# Nanobody swaps against a DUF4387 protein

The target was a DUF4387 domain-containing protein from Pseudomonadota, possibly one domain of a longer chain. Its site consisted mostly of strands, with a small helical patch, and mixed aromatic with charged side chains.

Target sequence: MKVLSEVAEVIRSKNAGPFVVTFDVFFKDRAEFEAVRAAGLVTRQAVCERYGVGDNALLGFEFYPFANALKFSIKREVSAGGPRDADAYGAQQHAPLLDMPALPD

Starting nanobody: EVQLQESGGGLVQAGGSLRLSCAASGSISSIDNAGWYRQAPGKQREVVAVIFDGDIKRYVDSVKGRFTISRDNAKNTVYLQMNSLKPEDTAVYYCNVELEGAPFVYEWGKGTLVTVSS

Folding the sequences together gives this model.
């Protein structure tokens, strides 16, 4: 089993306004991108489950073959920079993705 | 409402160069991602180049080495430098932007015609 951090070149997050976090995954090359997409382990449901949110909190989830990339956005309950936000920029919110199953061996 | 103004299209001989600009104005804070697309007569609109935050750039194979996408965040403007133009580059070129505060909401320009003569 390969995890997302092992097949991605870049995994990042950032706030997209006060109540939205956007995640970008750029895969190492086209072959890794297509393999991960075809494996069906990295899905809308899988990211919702990983972050403990329902489908309506997932504002978008798209693979971009042109860019060898995956992008998705999640609605937050905690305002960016608010009292409960330990990461005001949102740059560390991608940590739950790092060990997400991405490819079967 | 965001308004996109494309400019720089025109008629050019094969081998020539053009620079397209796409300026975003209105109630926006920032462009997150942007791209250039083109549609030739009788064909589907196709992606030409995209630029993501962090200056990550991607190109369709047919324009690699000839076209360069760039942006100026202070001006909320995206550019496409088109060099070594070929007749098959003839198309209406459209700018597309995704705003930082509205993920997966894409705004399109009205298009600018590029004609490359042999």
């Amino acid at each position: 089993m390969k995890v997302l951090s092992e097949v991605a070149e870049v995994i990042r997050s950032k706030n997209a306004g006060p109540f939205v976090v956007t995640f970008d995954v750029f895969f190492k090359d086209r072959a890794e991108f297509e393999a991960v997409r075809a494996a069906g382990l990295v899905t809308r449901q899988a990211v919702c489950e990983r972050y403990g949110v329902g489908d309506n909190a997932l504002l978008g989830f798209e693979f971009y073959p042109f860019a060898n990339a995956l992008k998705f956005s999640i609605k937050r309950e905690v305002s960016a920079g608010g009292p409960r936000d330990a990461d005001a920029y949102g740059a560390q919110q991608h940590a739950p993705l790092l060990d997400m199953p991405a490819l079967p061996d | 409402e965001v308004q996109l103004q494309e400019s720089g299209g025109g008629l050019v001989q094969a081998g020539g160069s053009l620079r397209l600009s796409c300026a975003a104005s209105g109630s926006i804070s920032s462009i997150d991602n942007a791209g250039w697309y083109r549609q030739a007569p009788g064909k589907q609109r196709e992606v030409v180049a995209v630029i993501f935050d962090g200056d990550i750039k991607r190109y369709v194979d047919s324009v690699k080495g000839r076209f360069t996408i760039s942006r100026d965040n202070a001006k909320n403007t995206v550019y496409l430098q088109m060099n070594s133009l070929k007749p098959e580059d003839t198309a209406v070129y459209y700018c597309n932007v995704e705003l930082e505060g509205a993920p997966f909401v894409y705004e399109w320009g009205k298009g600018t015609l590029v004609t490359v003569s042999s």

All structures here were modeled, so every effect on binding is a prediction and none was measured. Numbering is sequential along each chain, without an antibody scheme. Each mutant was made from, and compared with, the baseline, the best design up to that point.

## CDR3 and its neighboring loops

The first mutant combined D32S and P103I. Asp32 in CDR1 had formed salt bridges with target Lys14 and Lys71, and Pro103 in CDR3 had rested on target Ser73. The pair was predicted to be strongly deleterious. No reliable complex emerged, and either the lost charge or a loosened loop could have been responsible.

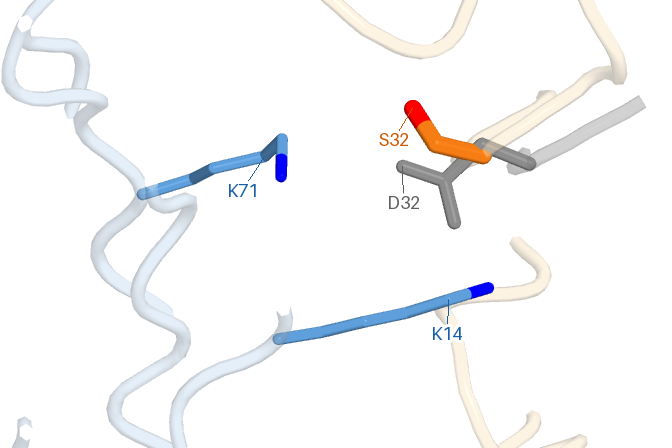
D32S near target Lys14 and Lys71, with the old side chain gray, the new one orange and target residues blue. In every panel, a dashed line is a polar contact in that particular model; the description keeps to bonds found in a majority of the models.

F52D and P103L replaced a CDR2 ring lying against target Phe26 and Ala67, along with the proline beside target Ser73. This mutant was predicted to bind far worse. Its placement was uncertain, but aspartate plausibly suited that nonpolar patch poorly.

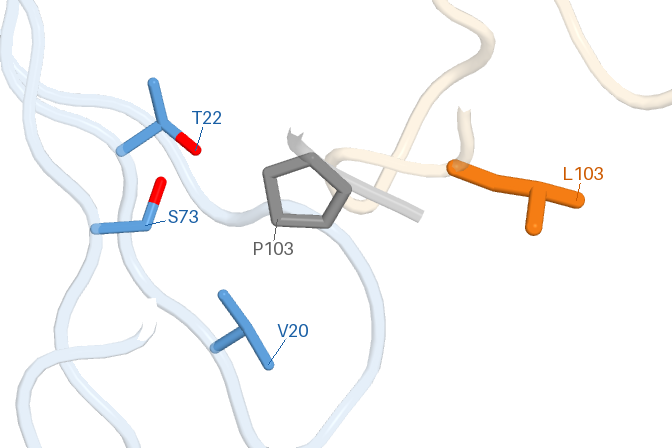
P103L laid onto the baseline pose, with target Val20, Thr22 and Ser73.

D32E, Y59M and F104R came next. Asp32 had paired with the target lysines, Tyr59 had grazed target Phe66, and Phe104 had nestled against target Gly60, Glu62, Lys71, Phe72 and Ser73. The predicted effect was strongly deleterious. Without a dependable pose, the swaps could not be separated.

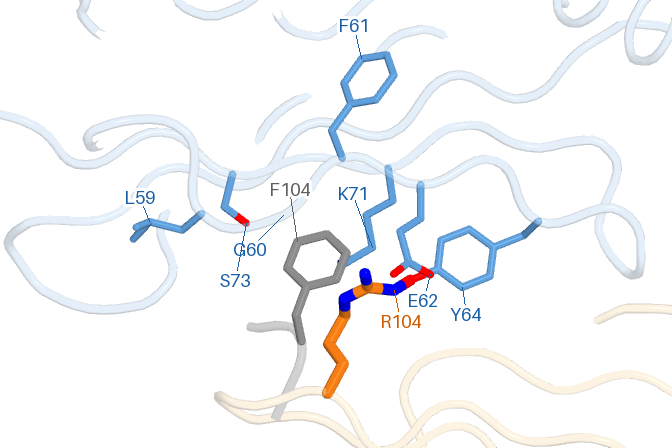
F104R among target Leu59, Gly60, Phe61, Glu62, Tyr64, Lys71 and Ser73.

F104E alone changed that same broadly engaged ring. Binding was predicted to be far worse, and the model found no convincing arrangement. Glutamate probably failed to cover the flat surface over target Gly60, while bringing negative charge toward target Glu62.

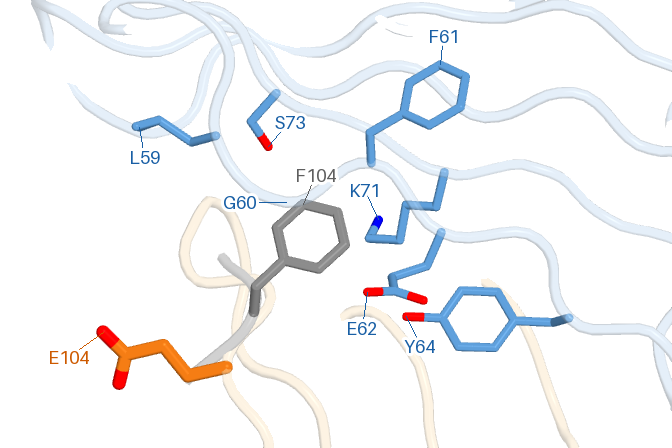
F104E among target Leu59, Gly60, Phe61, Glu62, Tyr64, Lys71 and Ser73.

D32E, E100K and F104H altered the lysine-pairing aspartate, the CDR3 ring and Glu100, which had brushed target Lys14, Asn15 and Ala16. The combination was predicted to be deleterious. His104 hydrogen-bonded to target Ser73 and the Leu59 backbone, and Glu32 kept both salt bridges. However, Glu32 approached target Asp24, Lys100 approached target Lys14, and the nanobody's Glu98 lost its salt bridge to target Lys71. Repulsion may have outweighed the new bonds.

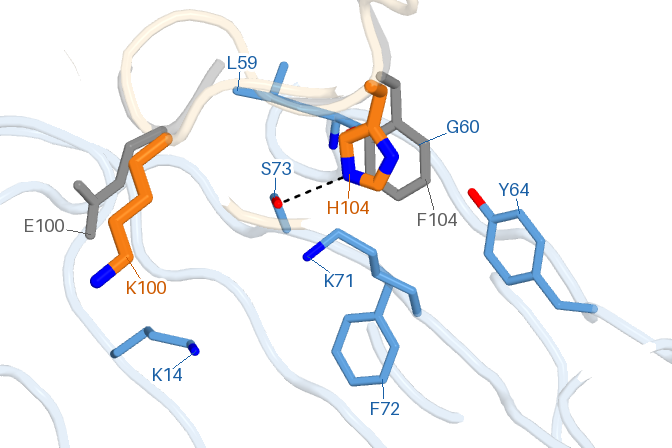
F104H and E100K with target Lys14, Leu59, Gly60, Tyr64, Lys71, Phe72 and Ser73.

F52L and F104L removed the rings over target Phe26 and Gly60, respectively. The mutant was predicted to bind far worse. No trustworthy pose remained, suggesting that hydrophobicity alone could not replace a flat ring in at least one position.

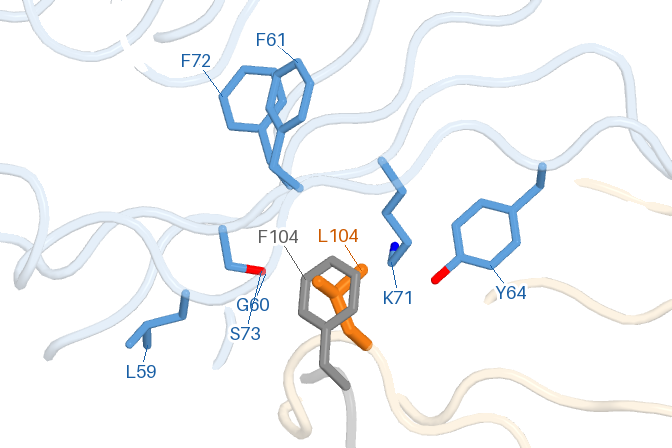
F104L with target Leu59, Gly60, Phe61, Tyr64, Lys71, Phe72 and Ser73.

## CDR2 and the surface around target Phe26

F52W and D53P changed the ring against target Phe26 and Ala67 and the adjacent aspartate, which had a backbone hydrogen bond to target Arg12 and a salt bridge to target Lys14. The pair was predicted to be beneficial and became the baseline. Trp52 additionally reached target Tyr64 and Lys71, while Pro53 leaned on target Arg12. Broader packing, perhaps with a stiffer loop, apparently outweighed the lost polar bonds, including Glu98's bridge to target Lys71, and Asp32's new proximity to target Asp24.

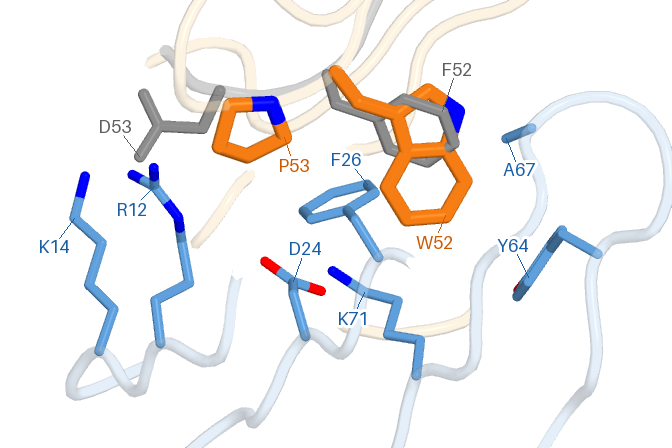
F52W and D53P with target Arg12, Lys14, Asp24, Phe26, Tyr64, Ala67 and Lys71.

V50Y, W52L and I56L replaced the valine against target Phe66, the new tryptophan and the isoleucine against target Phe26. Together they were predicted to be strongly deleterious. The nanobody shifted: Tyr50 met target Phe26, Leu52 met target Val10, Arg12 and Phe26, and Leu56 found no lasting partner. Its Val47 and Arg58 left target Phe66, so redistributing bulk seemed to have spoiled the fit.

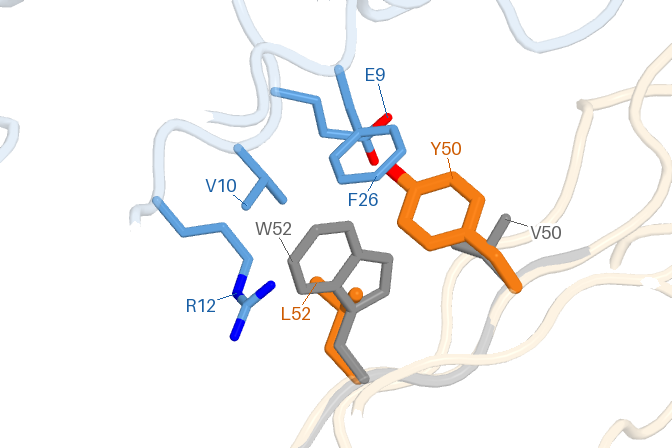
W52L and V50Y, with the old binder laid onto the new pose, beside target Glu9, Val10, Arg12 and Phe26.

N33S and P103F changed an asparagine skimming target Lys71 and the CDR3 proline, which now lay against target Ala16. Far worse binding was predicted. The pose was unresolved, though losing proline's constraint may have unsettled the loop carrying Phe104.

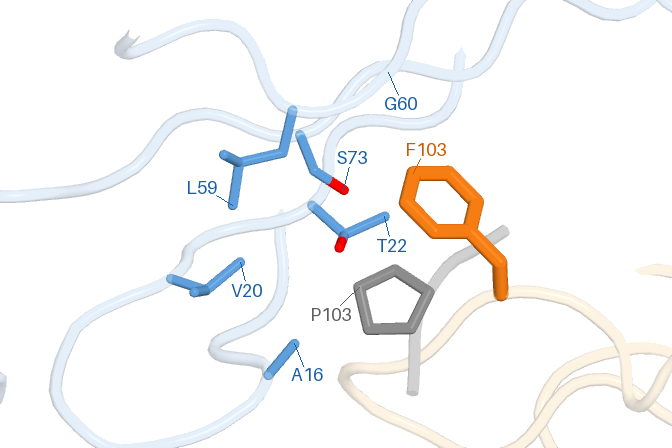
P103F laid onto the baseline pose, with target Ala16, Val20, Thr22, Leu59, Gly60 and Ser73.

W52R, P53G and P103I removed the tryptophan over target Phe26 and the prolines against target Arg12 and Ala16. This set was predicted to be strongly deleterious. It gave no credible complex, possibly because both loops gained flexibility as aromatic packing disappeared.

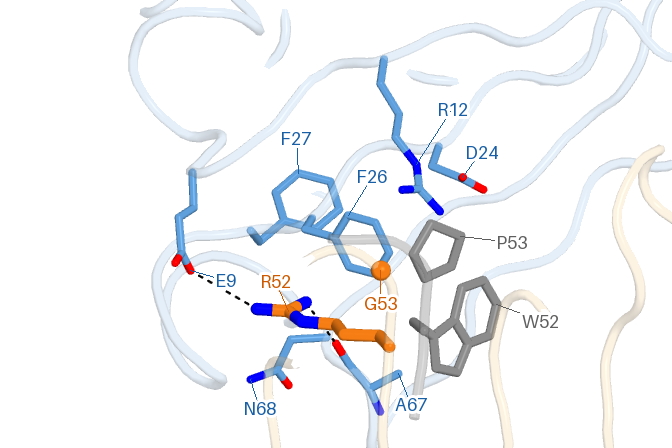
W52R and P53G with target Glu9, Arg12, Asp24, Phe26, Phe27, Ala67 and Asn68.

W52I, P53D and P103S changed those same residues and their contacts, restoring the original Asp53. The mutant was predicted to bind far worse. It could not be placed reliably, and since the starting design had accommodated Asp53, suspicion fell mainly on the other swaps.

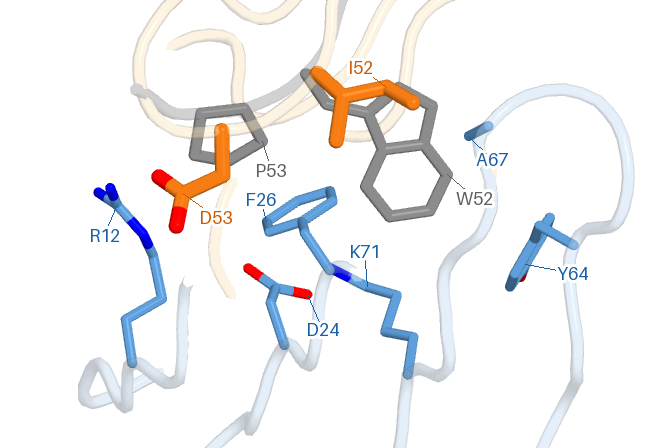
W52I and P53D laid onto the baseline pose, with target Arg12, Asp24, Phe26, Tyr64, Ala67 and Lys71.

P53L and I56V replaced the residues resting on target Arg12 and Phe26, respectively. The prediction was for worse binding. Leu53 turned to target Lys14, Val56 still touched target Phe26, Trp52 added target Ala69, and Glu98 regained its salt bridge. These contacts did not readily explain the loss.

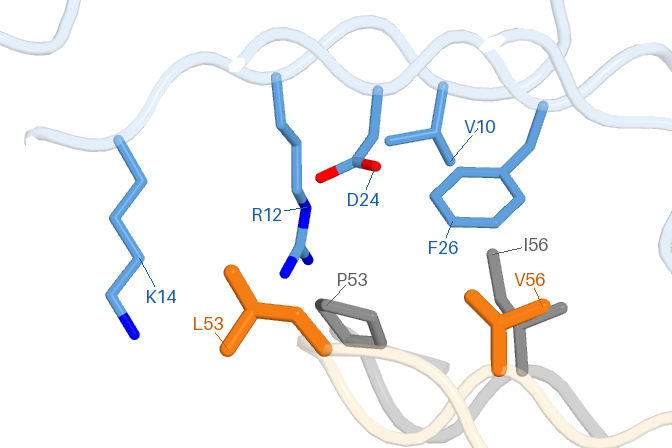
P53L and I56V with target Val10, Arg12, Lys14, Asp24 and Phe26.

W52I and F104Q took away the rings covering target Phe26 and Gly60. The pair was predicted to be strongly deleterious. No clear pose formed, consistent with those rings serving as anchors.

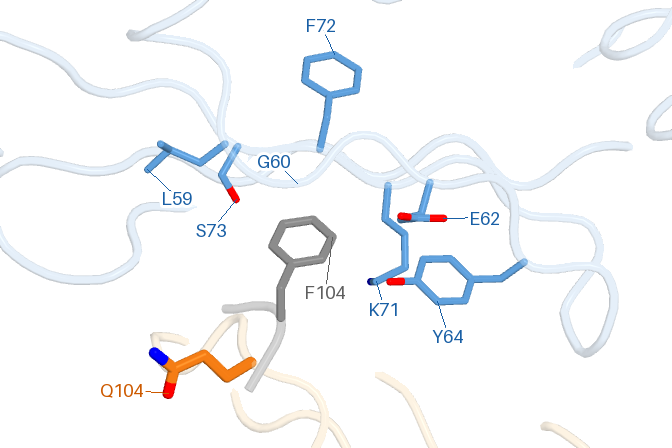
F104Q with target Leu59, Gly60, Glu62, Tyr64, Lys71, Phe72 and Ser73.

## The flanks at target Phe66, Arg12 and Lys14

V50E, V105Q and Y106H followed. Val50 had touched target Phe66, Val105 had lacked a steady partner, and Tyr106 had both contacted and hydrogen-bonded to target Tyr64. This mutant was predicted to bind better and became the baseline. Glu50 stayed against target Phe66, Gln105 remained free, and His106 only grazed target Tyr64. Although the nanobody's Val60 left target Phe66, Arg58 gained a hydrogen bond to the target Ala67 backbone and Glu98 bridged to target Lys71 again. The benefit may therefore have been indirect.

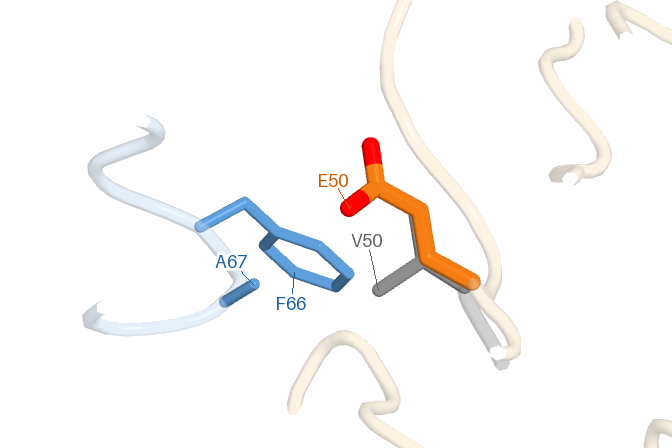
V50E beside target Phe66 and Ala67.

G54L added a side chain where glycine had scarcely reached target Arg12. The swap was predicted to be beneficial and was carried forward. Leu54 settled against that arginine, probably covering the nonpolar stretch of its side chain.

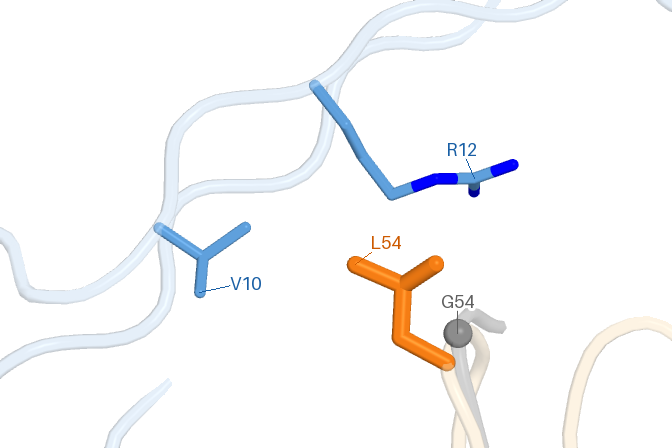
G54L beside target Val10 and Arg12.

W52Y altered the ring spanning target Phe26, Tyr64 and Ala67. Predicted binding was worse. Tyr52 kept target Phe26 and Ala67 but missed Tyr64, as the original phenylalanine had, suggesting that tryptophan's greater reach mattered.

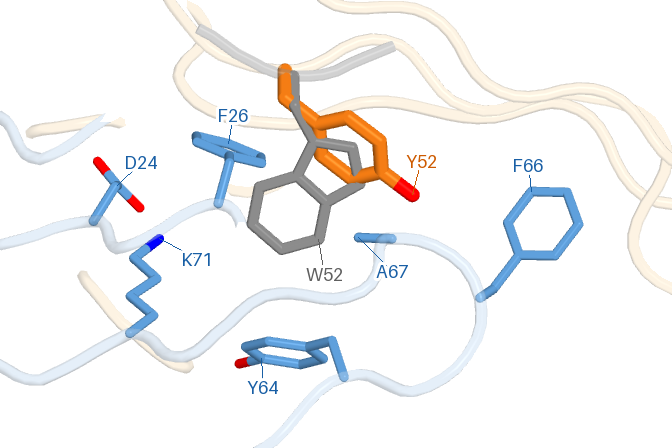
W52Y with target Asp24, Phe26, Tyr64, Phe66, Ala67 and Lys71.

E50Y, W52I and R58I replaced the glutamate against target Phe66, the tryptophan over target Phe26, and the arginine that touched target Phe66 and bonded to the Ala67 backbone. The trio was predicted to be strongly deleterious. No pose was dependable, perhaps because so much of CDR2's contact surface changed at once.

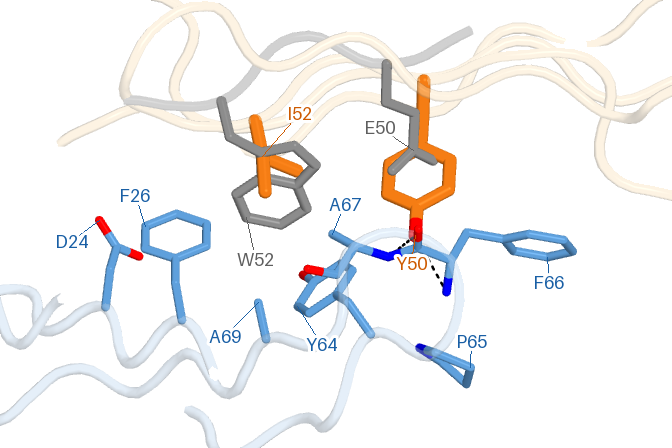
W52I and E50Y with target Asp24, Phe26, Tyr64, Pro65, Phe66, Ala67 and Ala69.

E50V and E100L removed the glutamate beside target Phe66 and the one now salt-bridged to target Lys14. The mutant was predicted to bind worse. Val50 touched target Phe66 and Ala67, Leu100 touched target Lys14 and Ala16, and Trp52 and Glu98 added contacts. These apparently did not repay the lost salt bridge and Arg58's release of target Ala67.

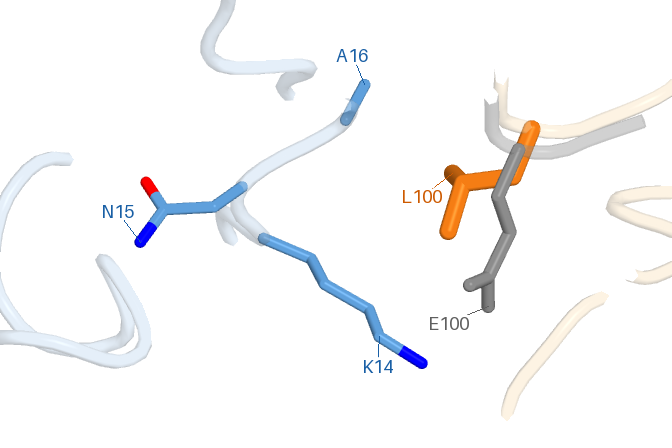
E100L with target Lys14, Asn15 and Ala16.

## The whole interface

The best design overall was the G54L mutant, which also carried V50E, F52W, D53P, V105Q and Y106H. It was predicted to bind far better than the starting nanobody, with a confidently modeled interface.

Final nanobody: EVQLQESGGGLVQAGGSLRLSCAASGSISSIDNAGWYRQAPGKQREVVAEIWPLDIKRYVDSVKGRFTISRDNAKNTVYLQMNSLKPEDTAVYYCNVELEGAPFQHEWGKGTLVTVSS

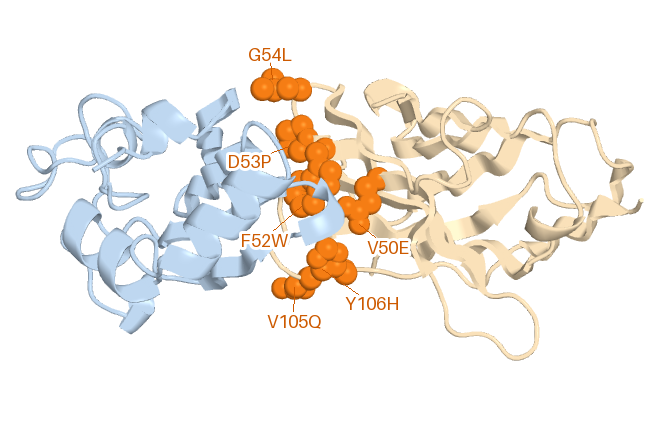
The final complex, with the target pale blue, the nanobody pale orange and side chains that differ from the start as orange spheres.

The predictions favored two aromatic anchors: Trp52 across target Phe26, Tyr64 and Ala67, and Phe104 over the strand surface around target Gly60. Beside them, they favored Pro53 and Leu54 against target Arg12, Ile56 against target Phe26, and Val47, Glu50 and Arg58 around target Phe66, with Arg58 bonding to the target Ala67 backbone. Acidic side chains suited the target's lysines, with Asp32 and Glu98 pairing with Lys71 and Glu100 with Lys14, although target Asp24 lay close to Asp32.

The predictions argued against nonaromatic or smaller residues at either anchor. Replacing Pro103, putting tyrosine at position 50 and placing positive charge near target Lys14 also looked best avoided, though each was tried only alongside other swaps.